Scientist: The target is the LTD domain of human prelamin-A/C: SSFSQHARTSGRVAVEEVDEEGKFVRLRNKSNEDQSMGNWQIKRQNGDDPLLTYRFPPKFTLKAGQVVTIWAAGAGATHSPPTDLVWKAQNTWGCGNSLRTALINSTGEEVAMRKLVR

The starting design is a 70-residue minibinder: QRARIRRLLRRIRELLQAAAEYEEEVRRAQRHAGRQQRRQQQLELEDAMDYLIAAIRHALNQIIAILRRQ

Predicted structure:
């Protein structure tokens, strides 16, 4: 069966797409201003599994209107900053019936999320 | 033109400094870490270095483009 999706964005950057097979998370800067994202985090909760935490590189900036895709290591993608980052430490973002992906800014505030439920 | 090149050179210096500072930070943290934690920290360092190198290359390419238009 297909997933229902629910999303919230309070700042410039949205969680635009979450791959159901755990290959990637995709973010978009929906604004007309660049967003500094050094040390921001993505927190991923798949059902009752342990929380996964990805941390952006220092000085990472997502330019106005642009997209970044964060690939899990097992997806076979090539690291091609700034549009494609590879999370070398994590083979998959994971799968399951409840996938919650949250974007956390440098002060620890959740500023965007996307949840897939089936 | 000259002001734009100066800004790009400053950007490159900042990126190089960030790379050096982050590597030192990770090395310091690794002295207090177990084997598995050190491996995780090393992979994070590699990811950060790949990004910073790409950002430096991008800034250099912008300088080259400016010089070729003159």

Where do they meet?

Colleague: Mostly on target loops, around Pro57 to Thr61, Pro81, Lys88 and Ala89. From binder helix 1, Leu15 and Ala18 rest against target Lys59, and Tyr22 against target Pro58. From helix 2, Tyr51 lies among target Pro57, Lys59 and Phe60, while Asp47 and Asp50 form salt bridges with target Lys88. All structures and binding effects here are computed, not measured, and may be mistaken.

Scientist: With that design as our template, what does p.Tyr22Phe/p.Asp50Glu do?

Colleague: Predicted affinity decreases. Binder Phe22 still meets target Pro58 without the hydroxyl, and the longer Glu50 keeps target His79 and Lys88. Although contacts form elsewhere, binder Tyr51 loses its packing and backbone hydrogen bond with target Lys59, which may be the cost.

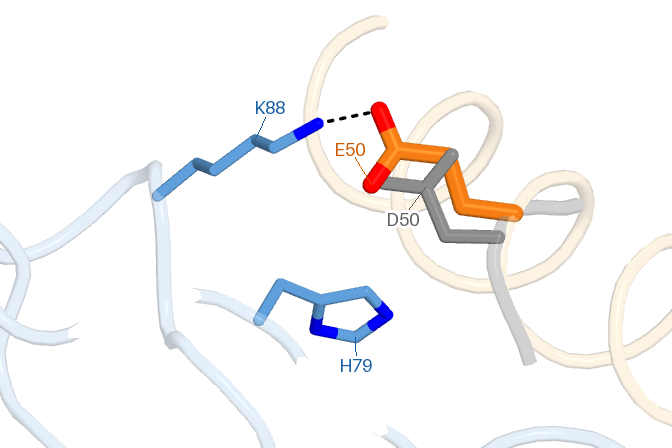
The p.Asp50Glu mutation, with the old side chain gray, the new one orange, and target His79 and Lys88 blue. Each close-up shows one of several predicted models, with close polar atoms joined by dashes; the discussion ignores those that don't recur across predictions.

Scientist: And p.Arg11Asp/p.Tyr22Leu, both in helix 1?

Colleague: Predicted affinity is about level, so the template stays. Binder Leu22 still covers target Pro58, suggesting that an aromatic ring is optional there, and position 11 gives up a faint contact with target Lys59. Binder Glu14 gains a salt bridge to that lysine while Asp47 loses its bridge to target Lys88, perhaps an even trade.

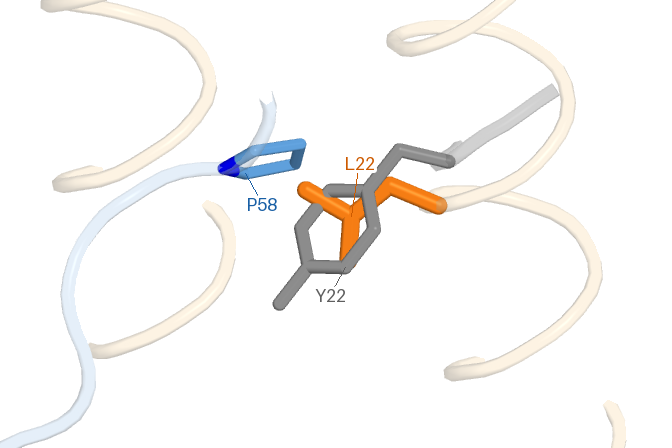
The p.Tyr22Leu mutation beside target Pro58.

Scientist: What about p.Asp47Thr/p.Met49Leu in helix 2?

Colleague: That mutant comes out behind in the prediction, with no reliable placement on the target. Threonine cannot supply the charge that binder Asp47 offers target Lys88, whereas Met49 has no consistent contact to lose. The cause remains uncertain, though.

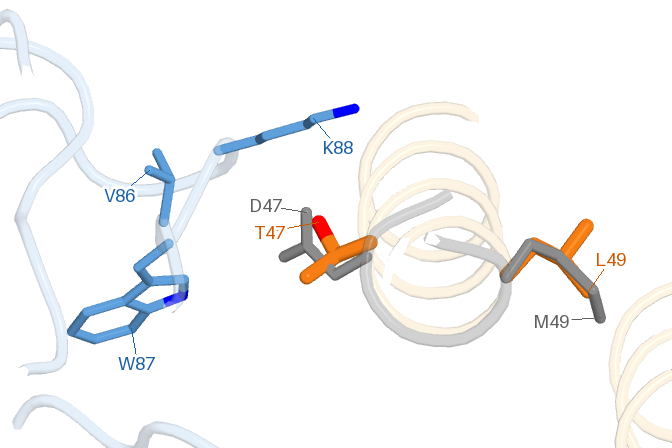
The p.Asp47Thr/p.Met49Leu mutations with target Val86, Trp87 and Lys88.

Scientist: In the same helix, how does p.Leu43Ile/p.Glu44Gln/p.Ala48Leu/p.Tyr51Ile fare?

Colleague: It is a far poorer predicted binder, and its position is uncertain. In the template, Leu43 lies against target Lys88 and Ala89, Glu44 grazes target Arg55, and Ala48 and Tyr51 share target Pro57. Enlarging the alanine while removing the aromatic ring could spoil that fit, but no single mutation can be blamed.

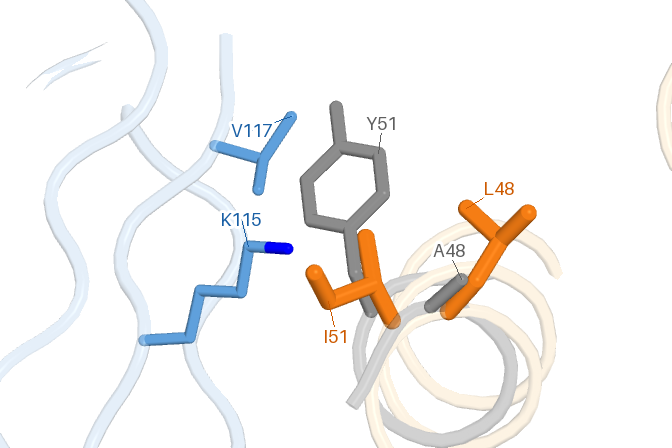
The p.Ala48Leu/p.Tyr51Ile mutations, with the old binder laid onto the new pose, near target Lys115 and Val117.

Scientist: What happens with p.Arg2Leu/p.Asp50Glu?

Colleague: The predicted effect is negative. Binder Arg2, at the start of helix 1, has no regular target partner, and glutamate retains the charge that Asp50 presents to target Lys88. No trustworthy pose emerges, so contacts don't explain the decline.

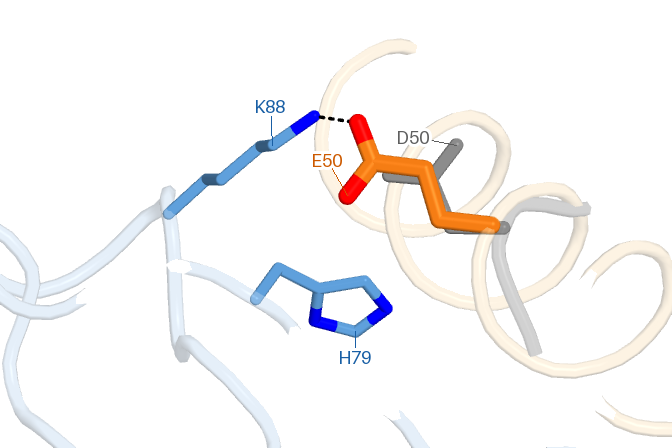
The p.Asp50Glu mutation near target His79 and Lys88.

Scientist: And p.Gln40Arg/p.Glu46Asp, in helix 2?

Colleague: Predicted affinity increases, and this becomes the template. Where binder Gln40 only brushes target Ala89, the longer arginine donates a hydrogen bond to its backbone. Position 46 stays marginal to target Lys88 with either acid. The new bond is a plausible reason, though the two mutations aren't separated.

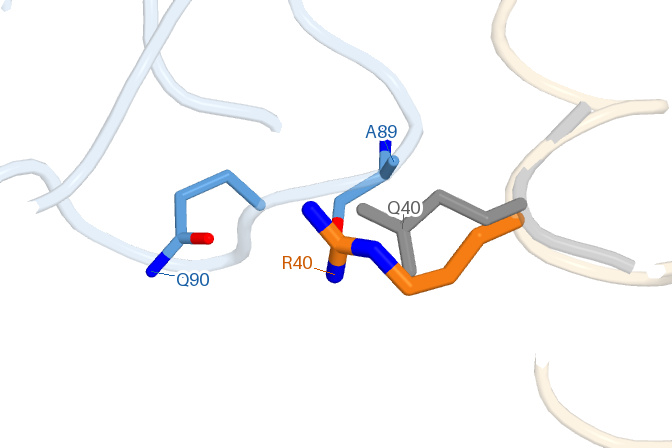
The p.Gln40Arg mutation with target Ala89 and Gln90.

Scientist: What does p.Ala18Ile/p.Leu52Val do to that template?

Colleague: It is strongly disfavored by the calculation, which finds no dependable pose. Binder Ala18 sits against target Lys59, and Leu52, on helix 2, skims target Pro58 and Lys59. Isoleucine may crowd that loop, and both replacements are beta-branched, which generally suits helices less well.

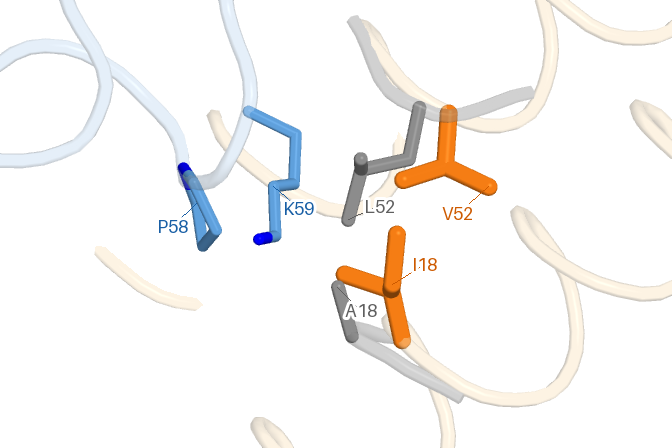
The p.Ala18Ile/p.Leu52Val mutations beside target Pro58 and Lys59.

Scientist: How about p.Ala48Tyr/p.Asp50Leu?

Colleague: Predicted affinity decreases sharply, again without a convincing placement. Tyrosine may be too large where binder Ala48 meets target Pro57, and leucine cannot reproduce the salt bridge from Asp50 to target Lys88. Either could account for it.

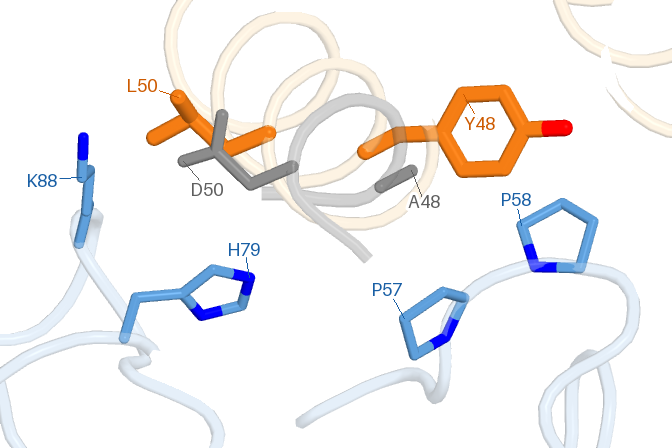
The p.Ala48Tyr/p.Asp50Leu mutations with target Pro57, Pro58, His79 and Lys88.

Scientist: And p.Arg2Leu/p.Leu16Arg/p.Ala55Arg/p.Leu60Gln, spread over both helices?

Colleague: It is a poorer predicted binder. None of the four original residues engages the target steadily, and of the new ones only Arg55 does, hydrogen bonding to the backbone of target Lys59. Meanwhile binder Asp47 loses a backbone hydrogen bond to target Lys88, and Ala54 leaves target Pro81. Those losses may outweigh the gains.

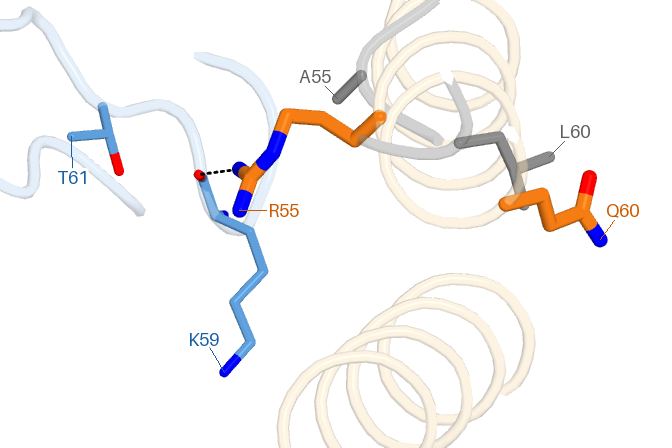
The p.Ala55Arg/p.Leu60Gln mutations with target Lys59 and Thr61.

Scientist: What comes of p.His32Gln/p.Asp47Gly/p.Asp50Glu/p.Leu60Gln?

Colleague: It comes out far ahead in the prediction, and all four mutations enter the template. The contacts don't readily explain why. Binder Gly47 surrenders the aspartate's salt bridge, hydrogen bond and packing with target Lys88, while Glu50 keeps target His79 and Lys88. Binder positions 32, in helix 1, and 60, in helix 2, stay off the interface. Since Glu50 also appears in two disfavored mutants, context seems to matter: perhaps the longer acid serves the lysine better once Asp47 is gone.

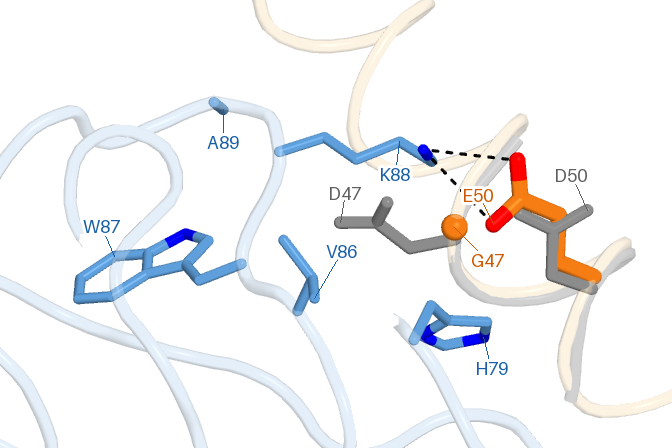
The p.Asp47Gly/p.Asp50Glu mutations with target His79 and Val86 through Ala89.

Scientist: What about p.Arg6Leu/p.Gln37Glu, one in each helix?

Colleague: The predicted effect is neutral, and neither is kept. Both positions lack stable target contacts before and after. Some contacts disappear elsewhere, including the bond from binder Arg40 to target Ala89, with no evident penalty.

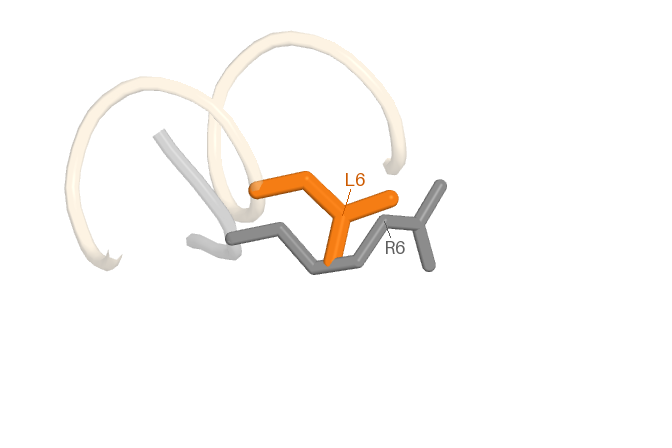
The p.Arg6Leu mutation, with no target residue close enough to draw.

Scientist: And p.Leu15Asp/p.Leu43Met?

Colleague: Predicted affinity decreases greatly. Binder Met43 preserves the leucine's packing against target Lys88 and Ala89, but Asp15 hardly reaches target Lys59, and Arg40 loses its backbone bond. An acid might seem a natural partner for lysine, yet lysine also has a long hydrocarbon stem, which Leu15 probably covers better.

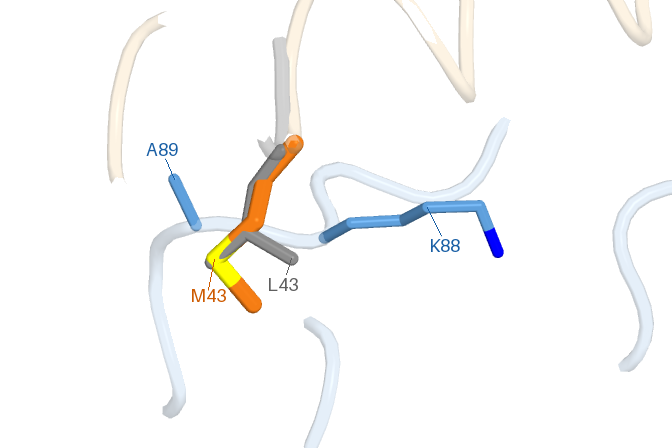
The p.Leu43Met mutation against target Lys88 and Ala89.

Scientist: What if two positions revert, with p.Arg40Gln/p.Glu50Asp?

Colleague: The mutant comes out behind in the prediction. Binder Gln40 still touches target Ala89 but lacks the arginine's hydrogen bonds to that backbone and to target Gln90. Asp50 keeps the glutamate's partners, while binder Ala54 loses target Pro81. That supports retaining the pair, without showing which matters more.

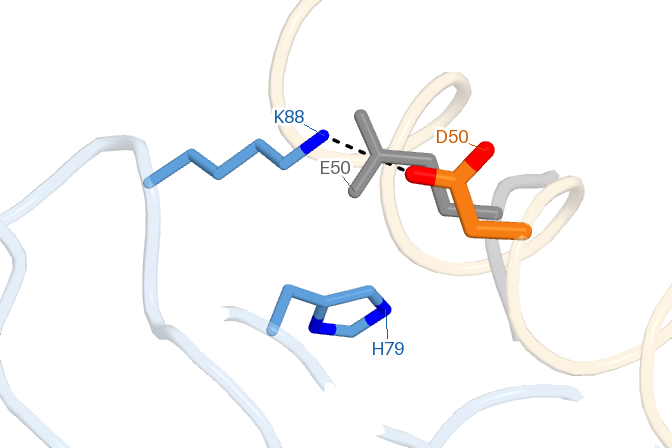
The p.Glu50Asp mutation beside target His79 and Lys88.

Scientist: How does p.Arg11Glu/p.Leu15Phe compare?

Colleague: It roughly ties in the prediction, leaving the template as it is. Binder Glu11 drops the arginine's glancing contacts with target Lys59 and Thr61. Phe15 rests on that lysine as leucine does, consistent with position 15 needing hydrophobic surface more than one exact shape.

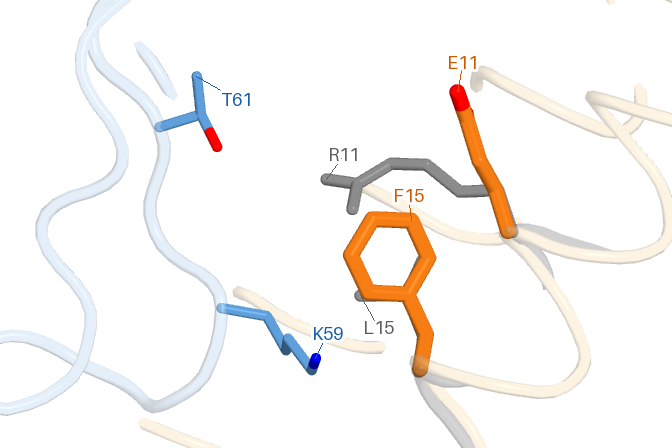
The p.Arg11Glu/p.Leu15Phe mutations with target Lys59 and Thr61.

Scientist: And p.Asp46Gln/p.Tyr51Leu?

Colleague: The predicted effect is strongly negative, and no pose is reliable. In the current template, Asp46 leans on target Lys88, and Tyr51 spans target Pro57, Lys59, Phe60 and Pro81. Aromatic rings pack well against proline and phenylalanine, and leucine probably cannot fill the same space, although losing the acid may contribute.

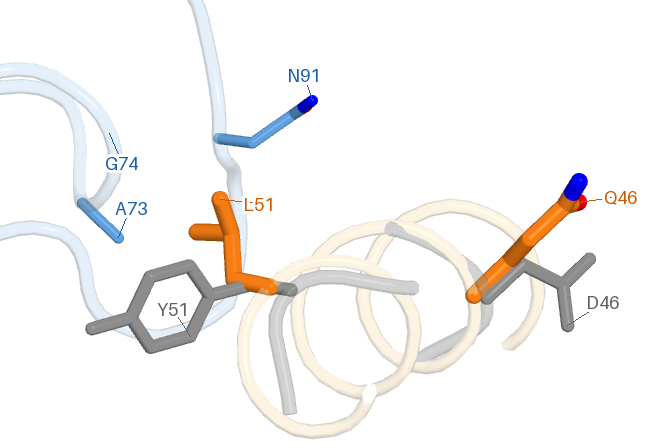
The p.Asp46Gln/p.Tyr51Leu mutations, with the old binder laid onto the new pose, near target Ala73, Gly74 and Asn91.

Scientist: What does p.Leu15Gln/p.Tyr51Trp give?

Colleague: A much poorer predicted binder. Polar Gln15 largely lets go of target Lys59. Binder Trp51 keeps target Pro57 and Phe60 but exchanges Lys59 and Pro81 for His79 and Leu85, and binder Arg40, Leu43 and Ala48 each lose a contact. The larger ring may displace helix 2, but the lost leucine could matter as much.

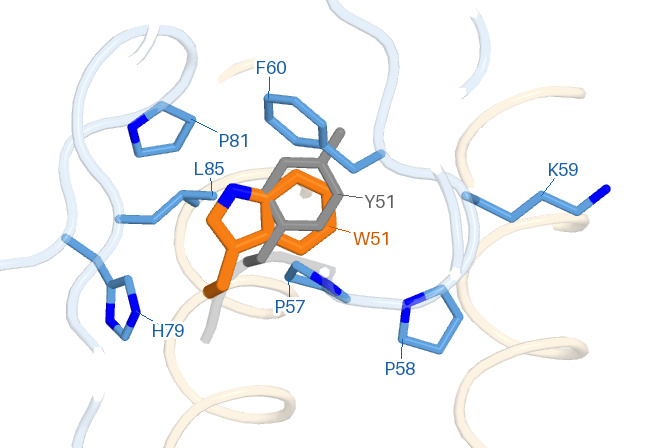
The p.Tyr51Trp mutation among target Pro57 through Phe60, His79, Pro81 and Leu85.

Scientist: How about p.Arg11Glu/p.Glu44Ile?

Colleague: It is disfavored by the calculation. Binder Glu11 again has no lasting contact, and Ile44 stays loosely near target Ala89 while losing the glutamate's slight contact with target Arg55. Removing an acid near that arginine may cost some attraction, though the evidence is thin.

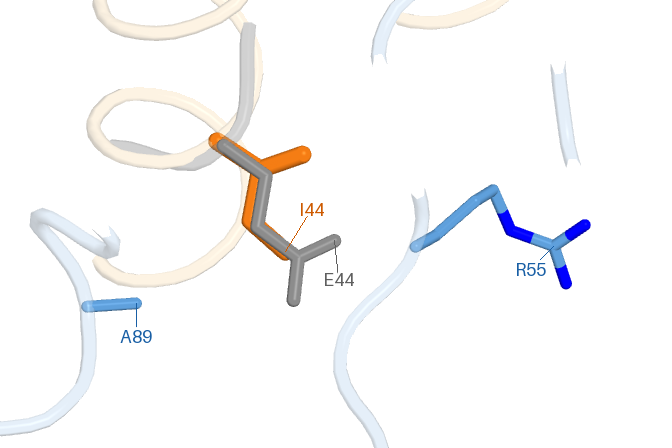
The p.Glu44Ile mutation with target Arg55 and Ala89.

Scientist: And p.Ala20Val/p.Arg40Ala?

Colleague: Predicted affinity is essentially unchanged, so the template stands. Binder position 20, in helix 1, is outside the interface with either residue. Ala40 forfeits the arginine's hydrogen bonds to target Ala89 and Gln90, which suggests they are dispensable here and cautions against crediting Arg40 alone for the earlier gain.

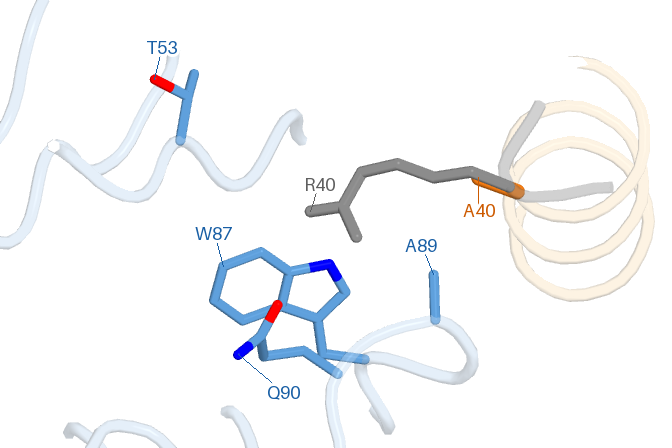
The p.Arg40Ala mutation with target Thr53, Trp87, Ala89 and Gln90.

Scientist: What happens with p.Arg11Glu/p.Leu16Arg?

Colleague: Predicted affinity increases slightly, and the template takes both. Neither new helix 1 residue holds a target contact, though binder Tyr51 gains packing against target Leu85. Removing a positive charge near target Lys59 might help, but each mutation also occurs in mutants that don't improve, so the reason is unclear.

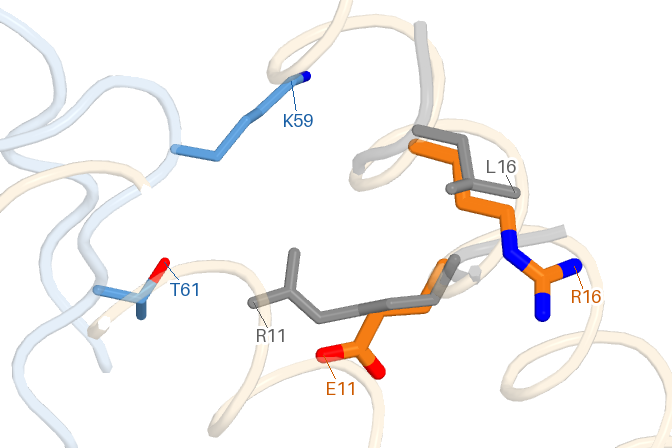
The p.Arg11Glu/p.Leu16Arg mutations with target Lys59 and Thr61.

Scientist: Which design is best overall?

Colleague: That one, a far better predicted binder than the start, with a confidently modelled interface. It carries p.Arg11Glu/p.Leu16Arg/p.His32Gln/p.Gln40Arg/p.Glu46Asp/p.Asp47Gly/p.Asp50Glu/p.Leu60Gln, and its sequence is: QRARIRRLLREIRELRQAAAEYEEEVRRAQRQAGRQQRRRQQLELDGAMEYLIAAIRHAQNQIIAILRRQ

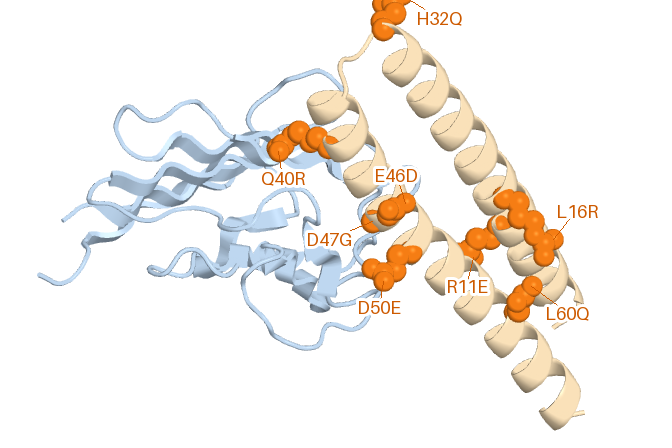
The whole final complex, with the target pale blue, the binder pale orange, and side chains that differ from the start as orange spheres.

Scientist: So what does this target want from a binder?

Colleague: The predictions favor tyrosine at binder position 51, which in the final model lies against target Pro57, Phe60, Pro82 and Leu85 and hydrogen bonds to the backbone of Thr61. Around it they favor hydrophobic cover: leucine or phenylalanine at 15 for target Lys59, and a side chain such as tyrosine or leucine at 22 for target Pro58. Small alanines at 18, 48 and 54 fit against target Lys59, Pro57 and Pro81, respectively.

At target Lys88, they favor packing from binder Leu43 and Asp46 and a salt bridge from position 50, with glutamate doing best in the combination that includes Gly47. Binder Arg40 reaches the backbone of target Ala89 but appears replaceable.

The calculations argue against polar residues at binder position 15, bulk at 18 or 48, removing the acid at 50, and replacing Tyr51 with an aliphatic residue or tryptophan. Each of those preferences is inferred from mutations made in combination.